# Fitting a nanobody to an anti-anti-sigma factor

The surface this nanobody covers, on the anti-anti-sigma regulatory factor of *Cyanobium gracile*, is mostly helical. It combines greasy side chains with small polar ones and a positively charged arginine and lysine.

Target sequence: MIHPSGILDEVSGRALLGEVCQALSAGEERVVIACEGITFMDSNGFSALVRCLKKVREAGHRLSLQSPGPQMKMVLEMTGTDKIFEVV

Starting nanobody: QVQLVETGGGLVQPGGSLRLSCAASGFDFSSSFVGWARQVPGKGLEWVSYIFDDGTTLYQDSVKGRFTISRDNAKSTVYLQMNSLKPEDTAVYYCATPKGKGLIGPDSLSWGQGTQVTVSS

Co-folded model of the target and the binder:
């Protein structure tokens, strides 16, 4: 389980993608991002999250978002990607 | 001021093709994502596709394999190539982009005026 915290932006989004890729290289079939520590996701953070999803799907695996906060939920809803991301 | 202008809509027969354009201005286009959404008659607004600054794309399942989103940063323009069109694709198509970096609420996106696509025999 991957535990990003604080603002999900360009820099932390790149780090998150690196952790996702490491989990895939380790053979994880279910990549879970624990989102409760994310206090804000900007547009660059959202883009990184989409790239994480694409990487996991290209590997034939599943990405889950655990406990997204209110602002993160709003971003997913207003972009329609709440229907794409699995929330647990 | 963010401005988005959609063009390229029209009437086309089932199985036909159209290419939509979204001309963008008033923001840093090359560092922003842009999406296409559509308003189907009698239904709400639904997203169709997104393209991100690094070229990453995302598609709704119902259009995957038929629609292709692309961008030209030199022209600040996003395209939606729509092939194998079905009557169900009839809608007003809008492009949208973040007003800024902050995605705080439903008002955080800027929208164009829309372009009508009608798929009918």
């Amino acid at each position: 389980m991957i535990h990003p915290s604080g603002i999900l932006d360009e820099v932390s989004g790149r780090a998150l993608l690196g952790e996702v890729c490491q989990a895939l290289s380790a053979g994880e079939e279910r990549v879970v991002i624990a989102c409760e520590g994310i206090t804000f996701m900007d547009s660059n953070g959202f883009s990184a999250l989409v790239r994480c999803l694409k990487k996991v799907r290209e590997a034939g695996h599943r990405l889950s978002l655990q406990s997204p906060g209110p602002q993160m939920k709003m971003v997913l809803e207003m972009t329609g990607t709440d229907k794409i991301f699995e929330v647990v | 001021q963010v401005q988005l202008v959609e063009t390229g809509g029209g009437l086309v027969q089932p199985g036909g093709s159209l290419r939509l354009s979204c001309a963008a201005s008033g923001f840093d286009f090359s560092s922003s994502f842009v999406g296409w959404a559509r308003q189907v008659p009698g239904k709400g607004l639904e997203w169709v596709s997104y393209i991100f600054d690094d070229g990453t794309t995302l598609y709704q399942d119902s259009v995957k394999g038929r629609f292709t989103i692309s961008r030209d940063n030199a022209k600040s323009t996003v395209y939606l190539q729509m092939n194998s069109l079905k009557p169900e694709d009839t809608a007003v198509y809008y492009c949208a982009t973040p007003k800024g970096k902050g995605l705080i609420g439903p008002d955080s996106l800027s929208w164009g005026q829309g372009t009508q696509v009608t798929v009918s025999s």

At the outset, the binder's CDR2 loop meets target F46, S47, V50, R51 and K54, while CDR3 reaches target F40, D42, S43, Q71, V75 and M78. Numbering is sequential along each chain and follows no antibody scheme.

All structures and outcomes here come from computation, not experiment. Each candidate modifies the baseline, the best design so far, and replaces it only by improving on it.

## G102A

What does G102A do to affinity? Prediction: it raises it.

Glycine and alanine at this CDR3 position both merely graze target F40, so the contacts don't explain the gain. Alanine may restrain the loop. It joins the baseline.

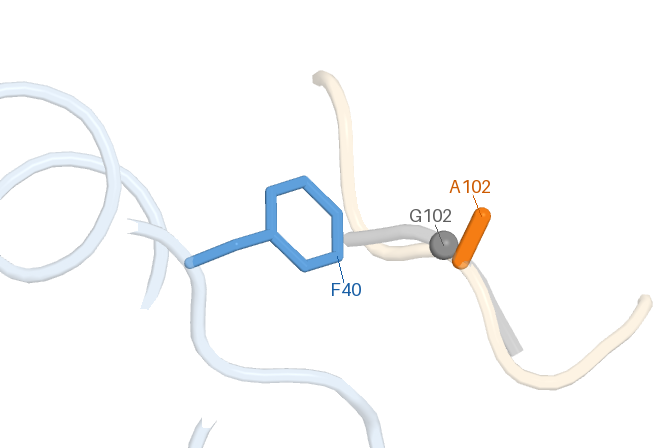
G102A beside target F40, with the old side chain gray, the new one orange and target residues blue. Throughout, dashed lines are the polar contacts of just the one model drawn; only those that persist from model to model count as bonds in the text.

## Y50H

How does Y50H affect binding? Prediction: it enhances it.

In CDR2, histidine keeps tyrosine's hydrogen bond to the target T79 backbone but no longer presses against that residue. Binder F33 also loses contact with target S43. The smaller ring may make the bond with less crowding, and it is carried forward.

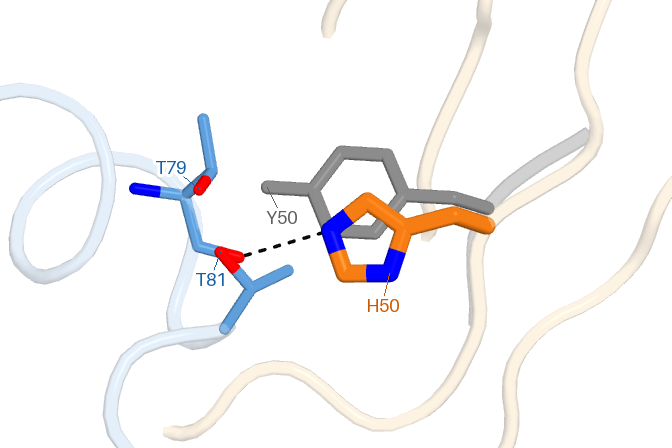
Y50H with target T79 and T81.

## I104R/G105N

Would I104R/G105N hurt binding? Prediction: no, it should help.

Arginine rests against target F40 as isoleucine did, and asparagine, like glycine, only brushes target M74 and M78. These CDR3 contacts reveal neither the cause nor which substitution matters. Both enter the baseline.

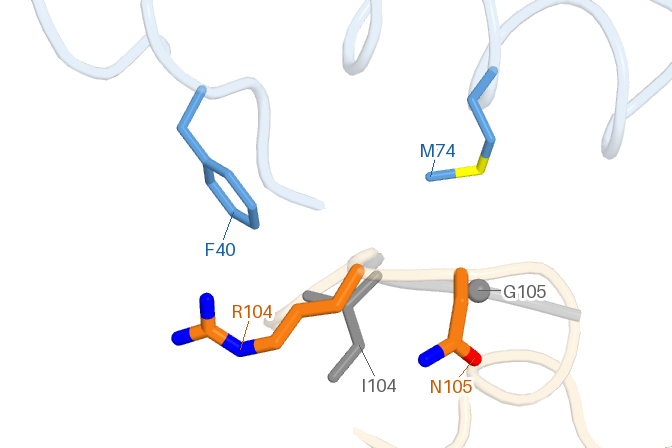
I104R/G105N with target F40 and M74.

## F33W

Is F33W affinity-enhancing, reducing or neutral? Prediction: neutral.

In CDR1, tryptophan retains the contact with target F46, reaches T79 and hydrogen-bonds to S43. The additions bring no clear benefit, so phenylalanine stays.

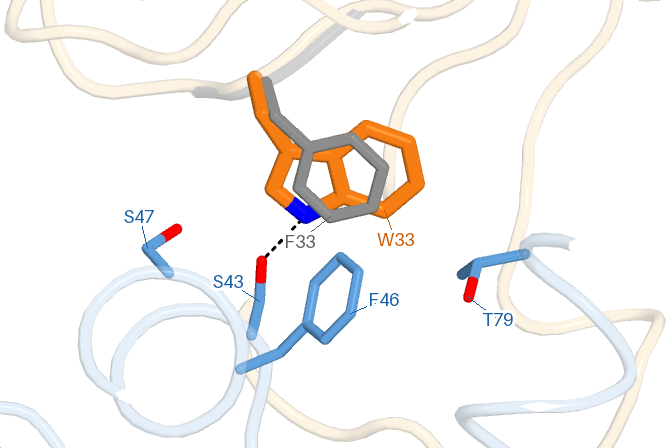
F33W among target S43, F46, S47 and T79.

## L58V

What happens to affinity with L58V? Prediction: it falls.

This CDR2 leucine spans target V50 and I84, whereas the shorter valine reaches only I84. Losing that hydrophobic bridge probably outweighs the contacts gained by binder F33 and H50.

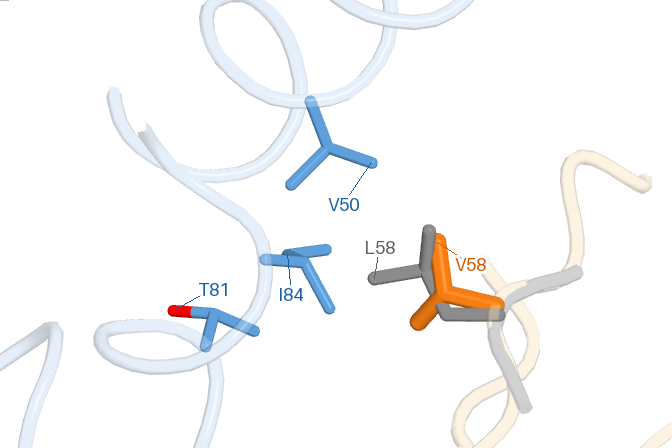
L58V with target V50, T81 and I84.

## P98S

What does P98S do to binding? Prediction: it leaves it about the same.

The CDR3 proline sits against target S43, which serine hardly reaches. That particular contact appears dispensable.

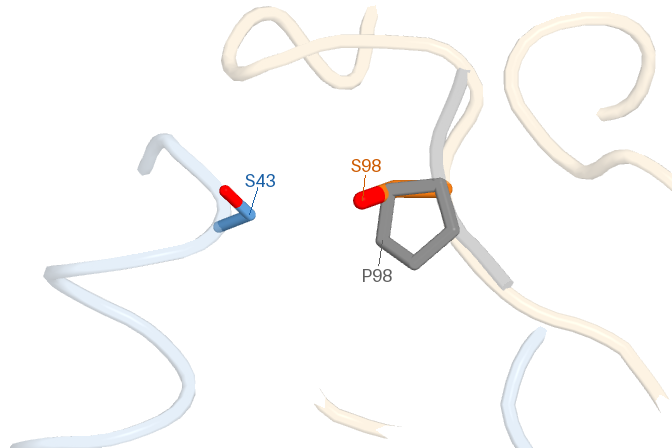
P98S beside target S43.

## T56S

Would T56S weaken the nanobody's hold? Prediction: no, likely no real effect.

Removing threonine's methyl group leaves this CDR2 position only skimming target K54, suggesting that the closer contact contributes little.

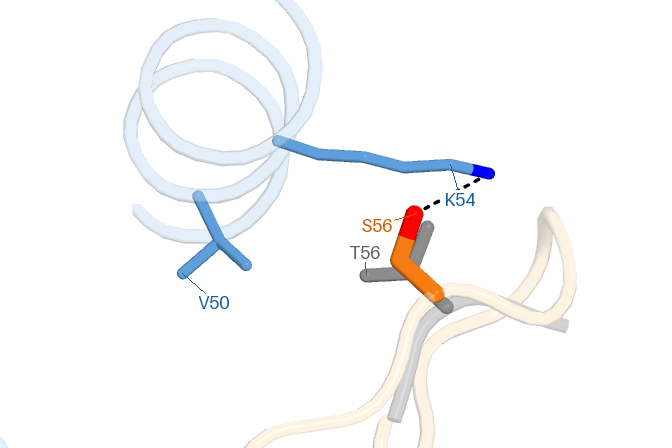
T56S with target V50 and K54.

## T56E/L109W

How should T56E/L109W be classed? Prediction: strongly affinity-reducing.

Glutamate forms salt bridges with target R51 and K54 and touches V50, while the CDR3 tryptophan adds target T79 to leucine's M78 contact. Among other shifts, binder D53 loses its salt bridge to target R51. Crowded acidic groups or tryptophan's bulk could be responsible, but the pair leaves this unresolved.

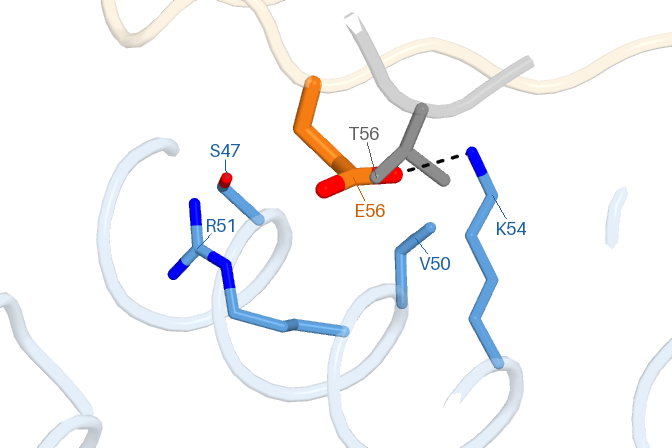
T56E with target S47, V50, R51 and K54.

## L103V/P106L

What does L103V/P106L do to affinity? Prediction: it lowers it sharply.

In CDR3, valine loses target D42 but preserves the other contacts of binder L103, and the new leucine at 106 settles against target M78. A shorter side chain at 103 or the loss of proline's rigidity might unsettle the loop.

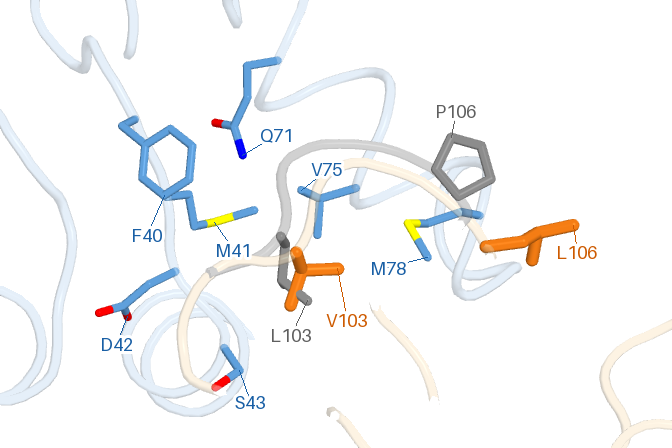
L103V/P106L with target residues including D42, S43, V75 and M78.

## G100L

How does G100L affect binding? Prediction: it impairs it severely.

Neither residue does more than graze target S43, though binder W47 loses contact with target M78. The local contacts explain little. CDR3 may need glycine's small size or unusual backbone angles here.

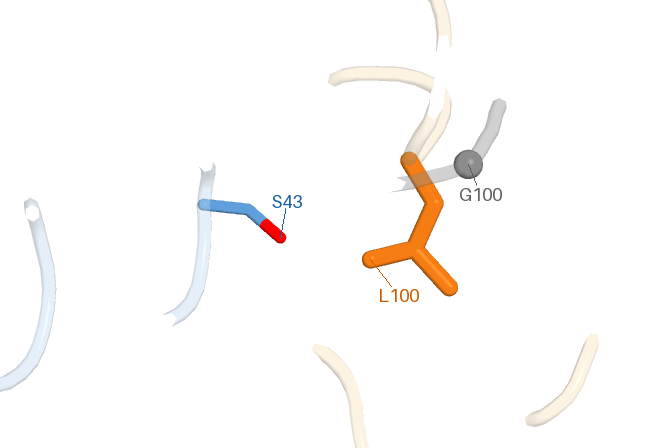
G100L beside target S43.

## L103Y

Would L103Y hurt binding? Prediction: yes, it should.

Tyrosine keeps leucine's contacts and adds target F46. Its surroundings shift too: alongside some gains, binder W47 loses target M78 and binder P98 loses target S43. The ring may fit only by disturbing its neighbours.

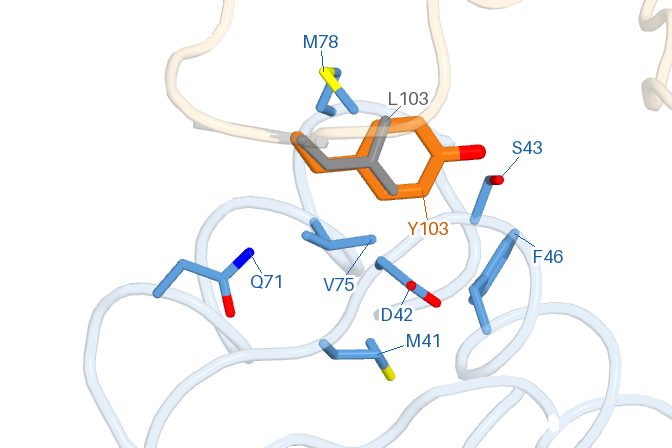
L103Y with target residues including S43, F46, V75 and M78.

## A102E

Is A102E affinity-enhancing, reducing or neutral? Prediction: neutral.

Glutamate makes fuller contact with target F40 than alanine does, but placing a charge beside a greasy ring may cancel the benefit. Alanine stays.

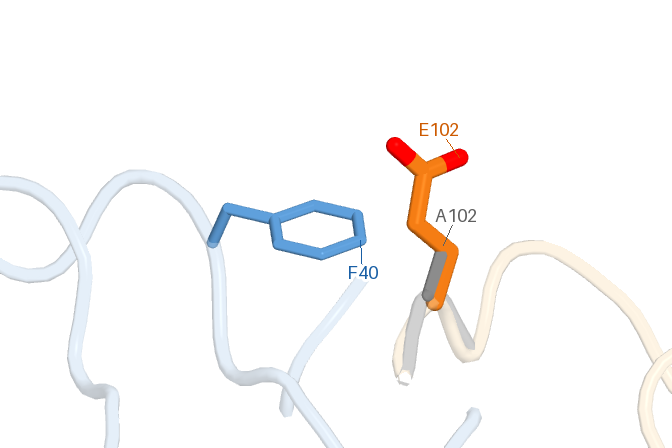
A102E beside target F40.

## H50Y

What happens to affinity with H50Y? Prediction: it drops steeply.

Tyrosine again leans on target T79 and keeps the backbone hydrogen bond, but binder W47 loses target M78 and binder L58 loses target I84. This supports the idea that the larger ring crowds the site.

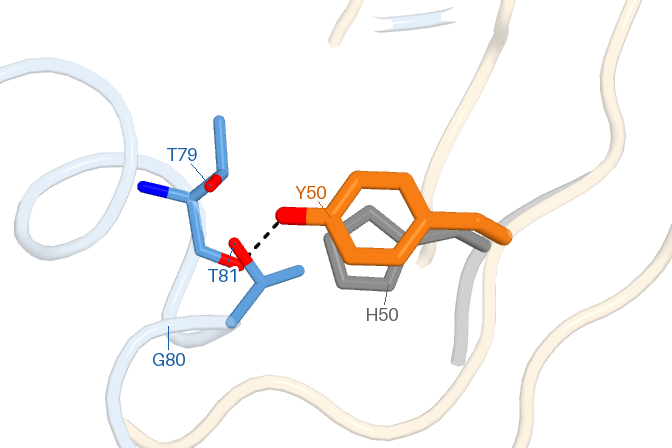
H50Y with target T79, G80 and T81.

## D54Q/T56D

What does D54Q/T56D do to binding? Prediction: it enhances it.

The salt bridge to target R51 moves from binder position 54 to 56, which still touches target K54. Glutamine hydrogen-bonds to R51 through both side chain and backbone. Binder D53 loses its own bridge to R51, while binder S31 gains a backbone hydrogen bond to target N44.

A neutral amide beside a relocated acid may hold the arginine better. The substitutions enter the baseline together.

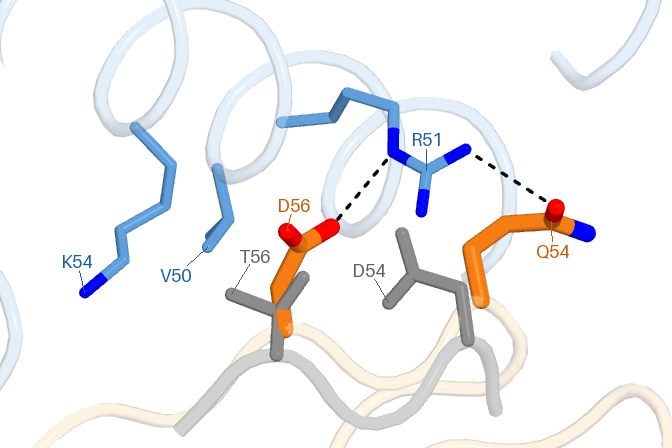
D54Q/T56D with target V50, R51 and K54.

## P98Y

Would P98Y weaken the nanobody's hold? Prediction: yes, greatly.

Tyrosine still meets target S43, but binder F33 loses target S43 and F46, and binder S31 loses its bond to target N44. Since serine is tolerated here, bulk displacing CDR1 is a likelier cause than the missing proline.

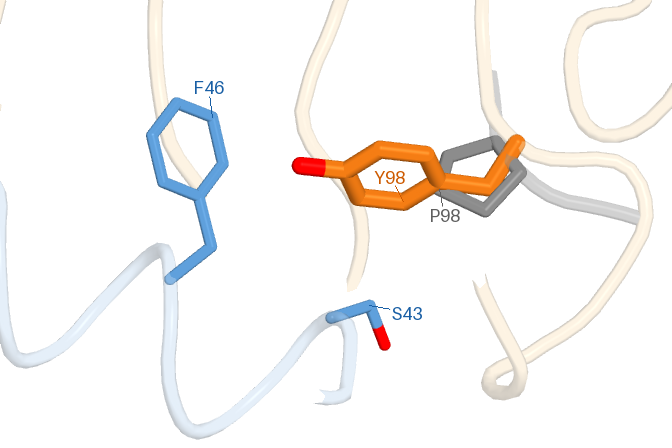
P98Y with target S43 and F46.

## Q54D/N105S

How should Q54D/N105S be classed? Prediction: strongly affinity-reducing.

Aspartate trades glutamine's hydrogen bonds and close fit with target R51 for a salt bridge. Serine, like asparagine, only brushes target M74 and M78. Repulsion among binder D53, D54 and D56 is plausible, although N105S may share the blame.

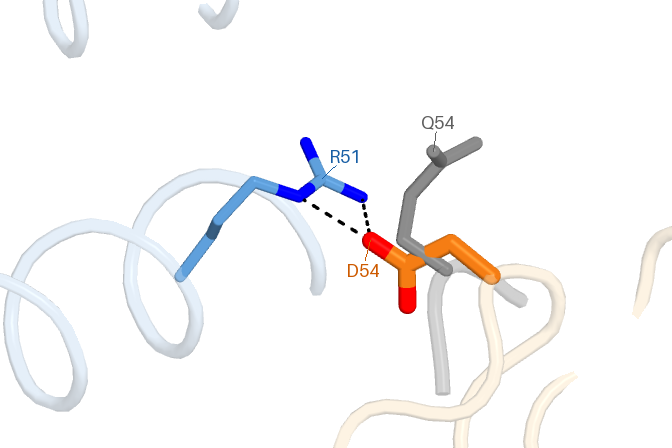
Q54D beside target R51.

## F52W/G55S

What does F52W/G55S do to affinity? Prediction: it lowers it sharply.

Tryptophan covers target F46, S47 and V50 as phenylalanine did, and serine just reaches target K54. Binder Q54 and S31 lose their backbone hydrogen bonds to the target. Either the larger ring or the loss of glycine could distort CDR2.

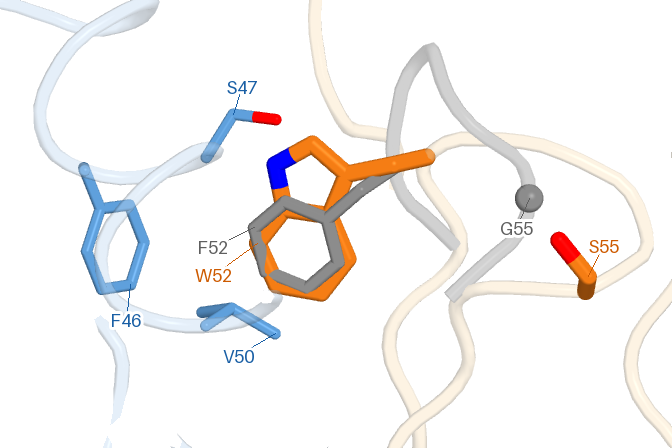
F52W/G55S with target F46, S47 and V50.

## D56E

How does D56E affect binding? Prediction: it leaves it essentially unchanged.

The longer acid keeps the salt bridge to target R51 and the contact with K54. Binder Q54 and S31 lose their backbone bonds here too, so those losses need not be costly, perhaps because binder D53 regains its bridge to R51. Aspartate stays.

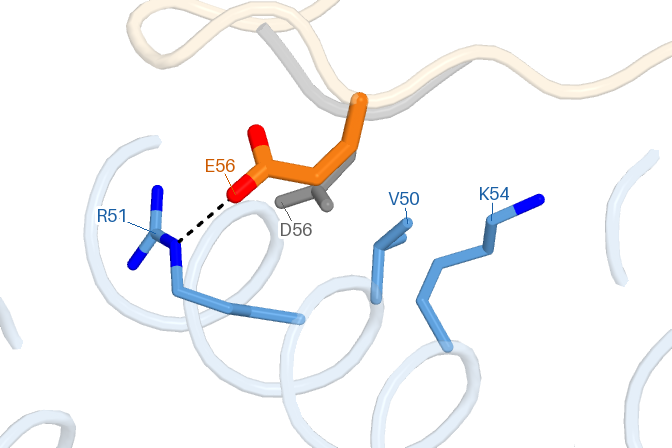
D56E with target V50, R51 and K54.

## F52S/L103R

Would F52S/L103R hurt binding? Prediction: yes, severely.

Serine removes the ring lying against target F46, S47 and V50, while arginine puts a charge where leucine met target V75 and M78. The candidate cannot be placed reliably on the target, so its contacts are unknown. Disrupting both hydrophobic anchors is a reasonable guess at the cause.

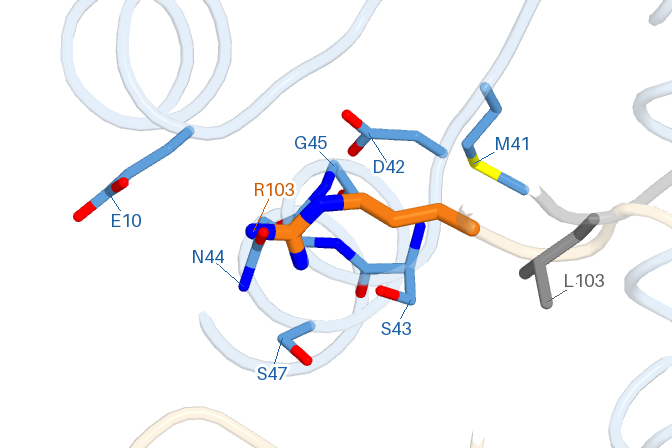
L103R laid onto the earlier design's pose, near target residues including E10, D42, S43 and N44.

## The resulting design

The best design overall is Y50H/D54Q/T56D/G102A/I104R/G105N, predicted to bind far better than the starting nanobody.

Final sequence: QVQLVETGGGLVQPGGSLRLSCAASGFDFSSSFVGWARQVPGKGLEWVSHIFDQGDTLYQDSVKGRFTISRDNAKSTVYLQMNSLKPEDTAVYYCATPKGKALRNPDSLSWGQGTQVTVSS

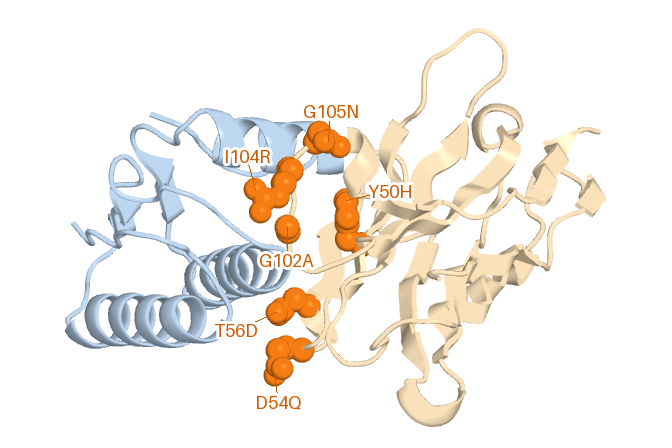
The final complex, with the target pale blue, the binder pale orange and side chains that differ from the start as orange spheres.

## What this target wants

The predictions favor hydrophobic side chains of well-matched size: binder F52 over target F46 and V50, binder L58 between target V50 and I84, and binder L103 against target V75 and M78. At binder position 33, phenylalanine and tryptophan serve about equally.

For polar contacts, they favor histidine over tyrosine at binder position 50, bonded to the target T79 backbone. Around target R51, they favor binder Q54 paired with either acid at 56. In CDR3, alanine or glutamate suits position 102, and R104/N105 is favored as a pair.

They argue against bulk at binder positions 98 and 100, a shorter side chain at 58 and tyrosine at 103. More tentatively, since the evidence comes from paired substitutions, they discourage replacing binder F52 or making positions 53, 54 and 56 all acidic. Extra contacts, even salt bridges, do not by themselves mean better predicted binding.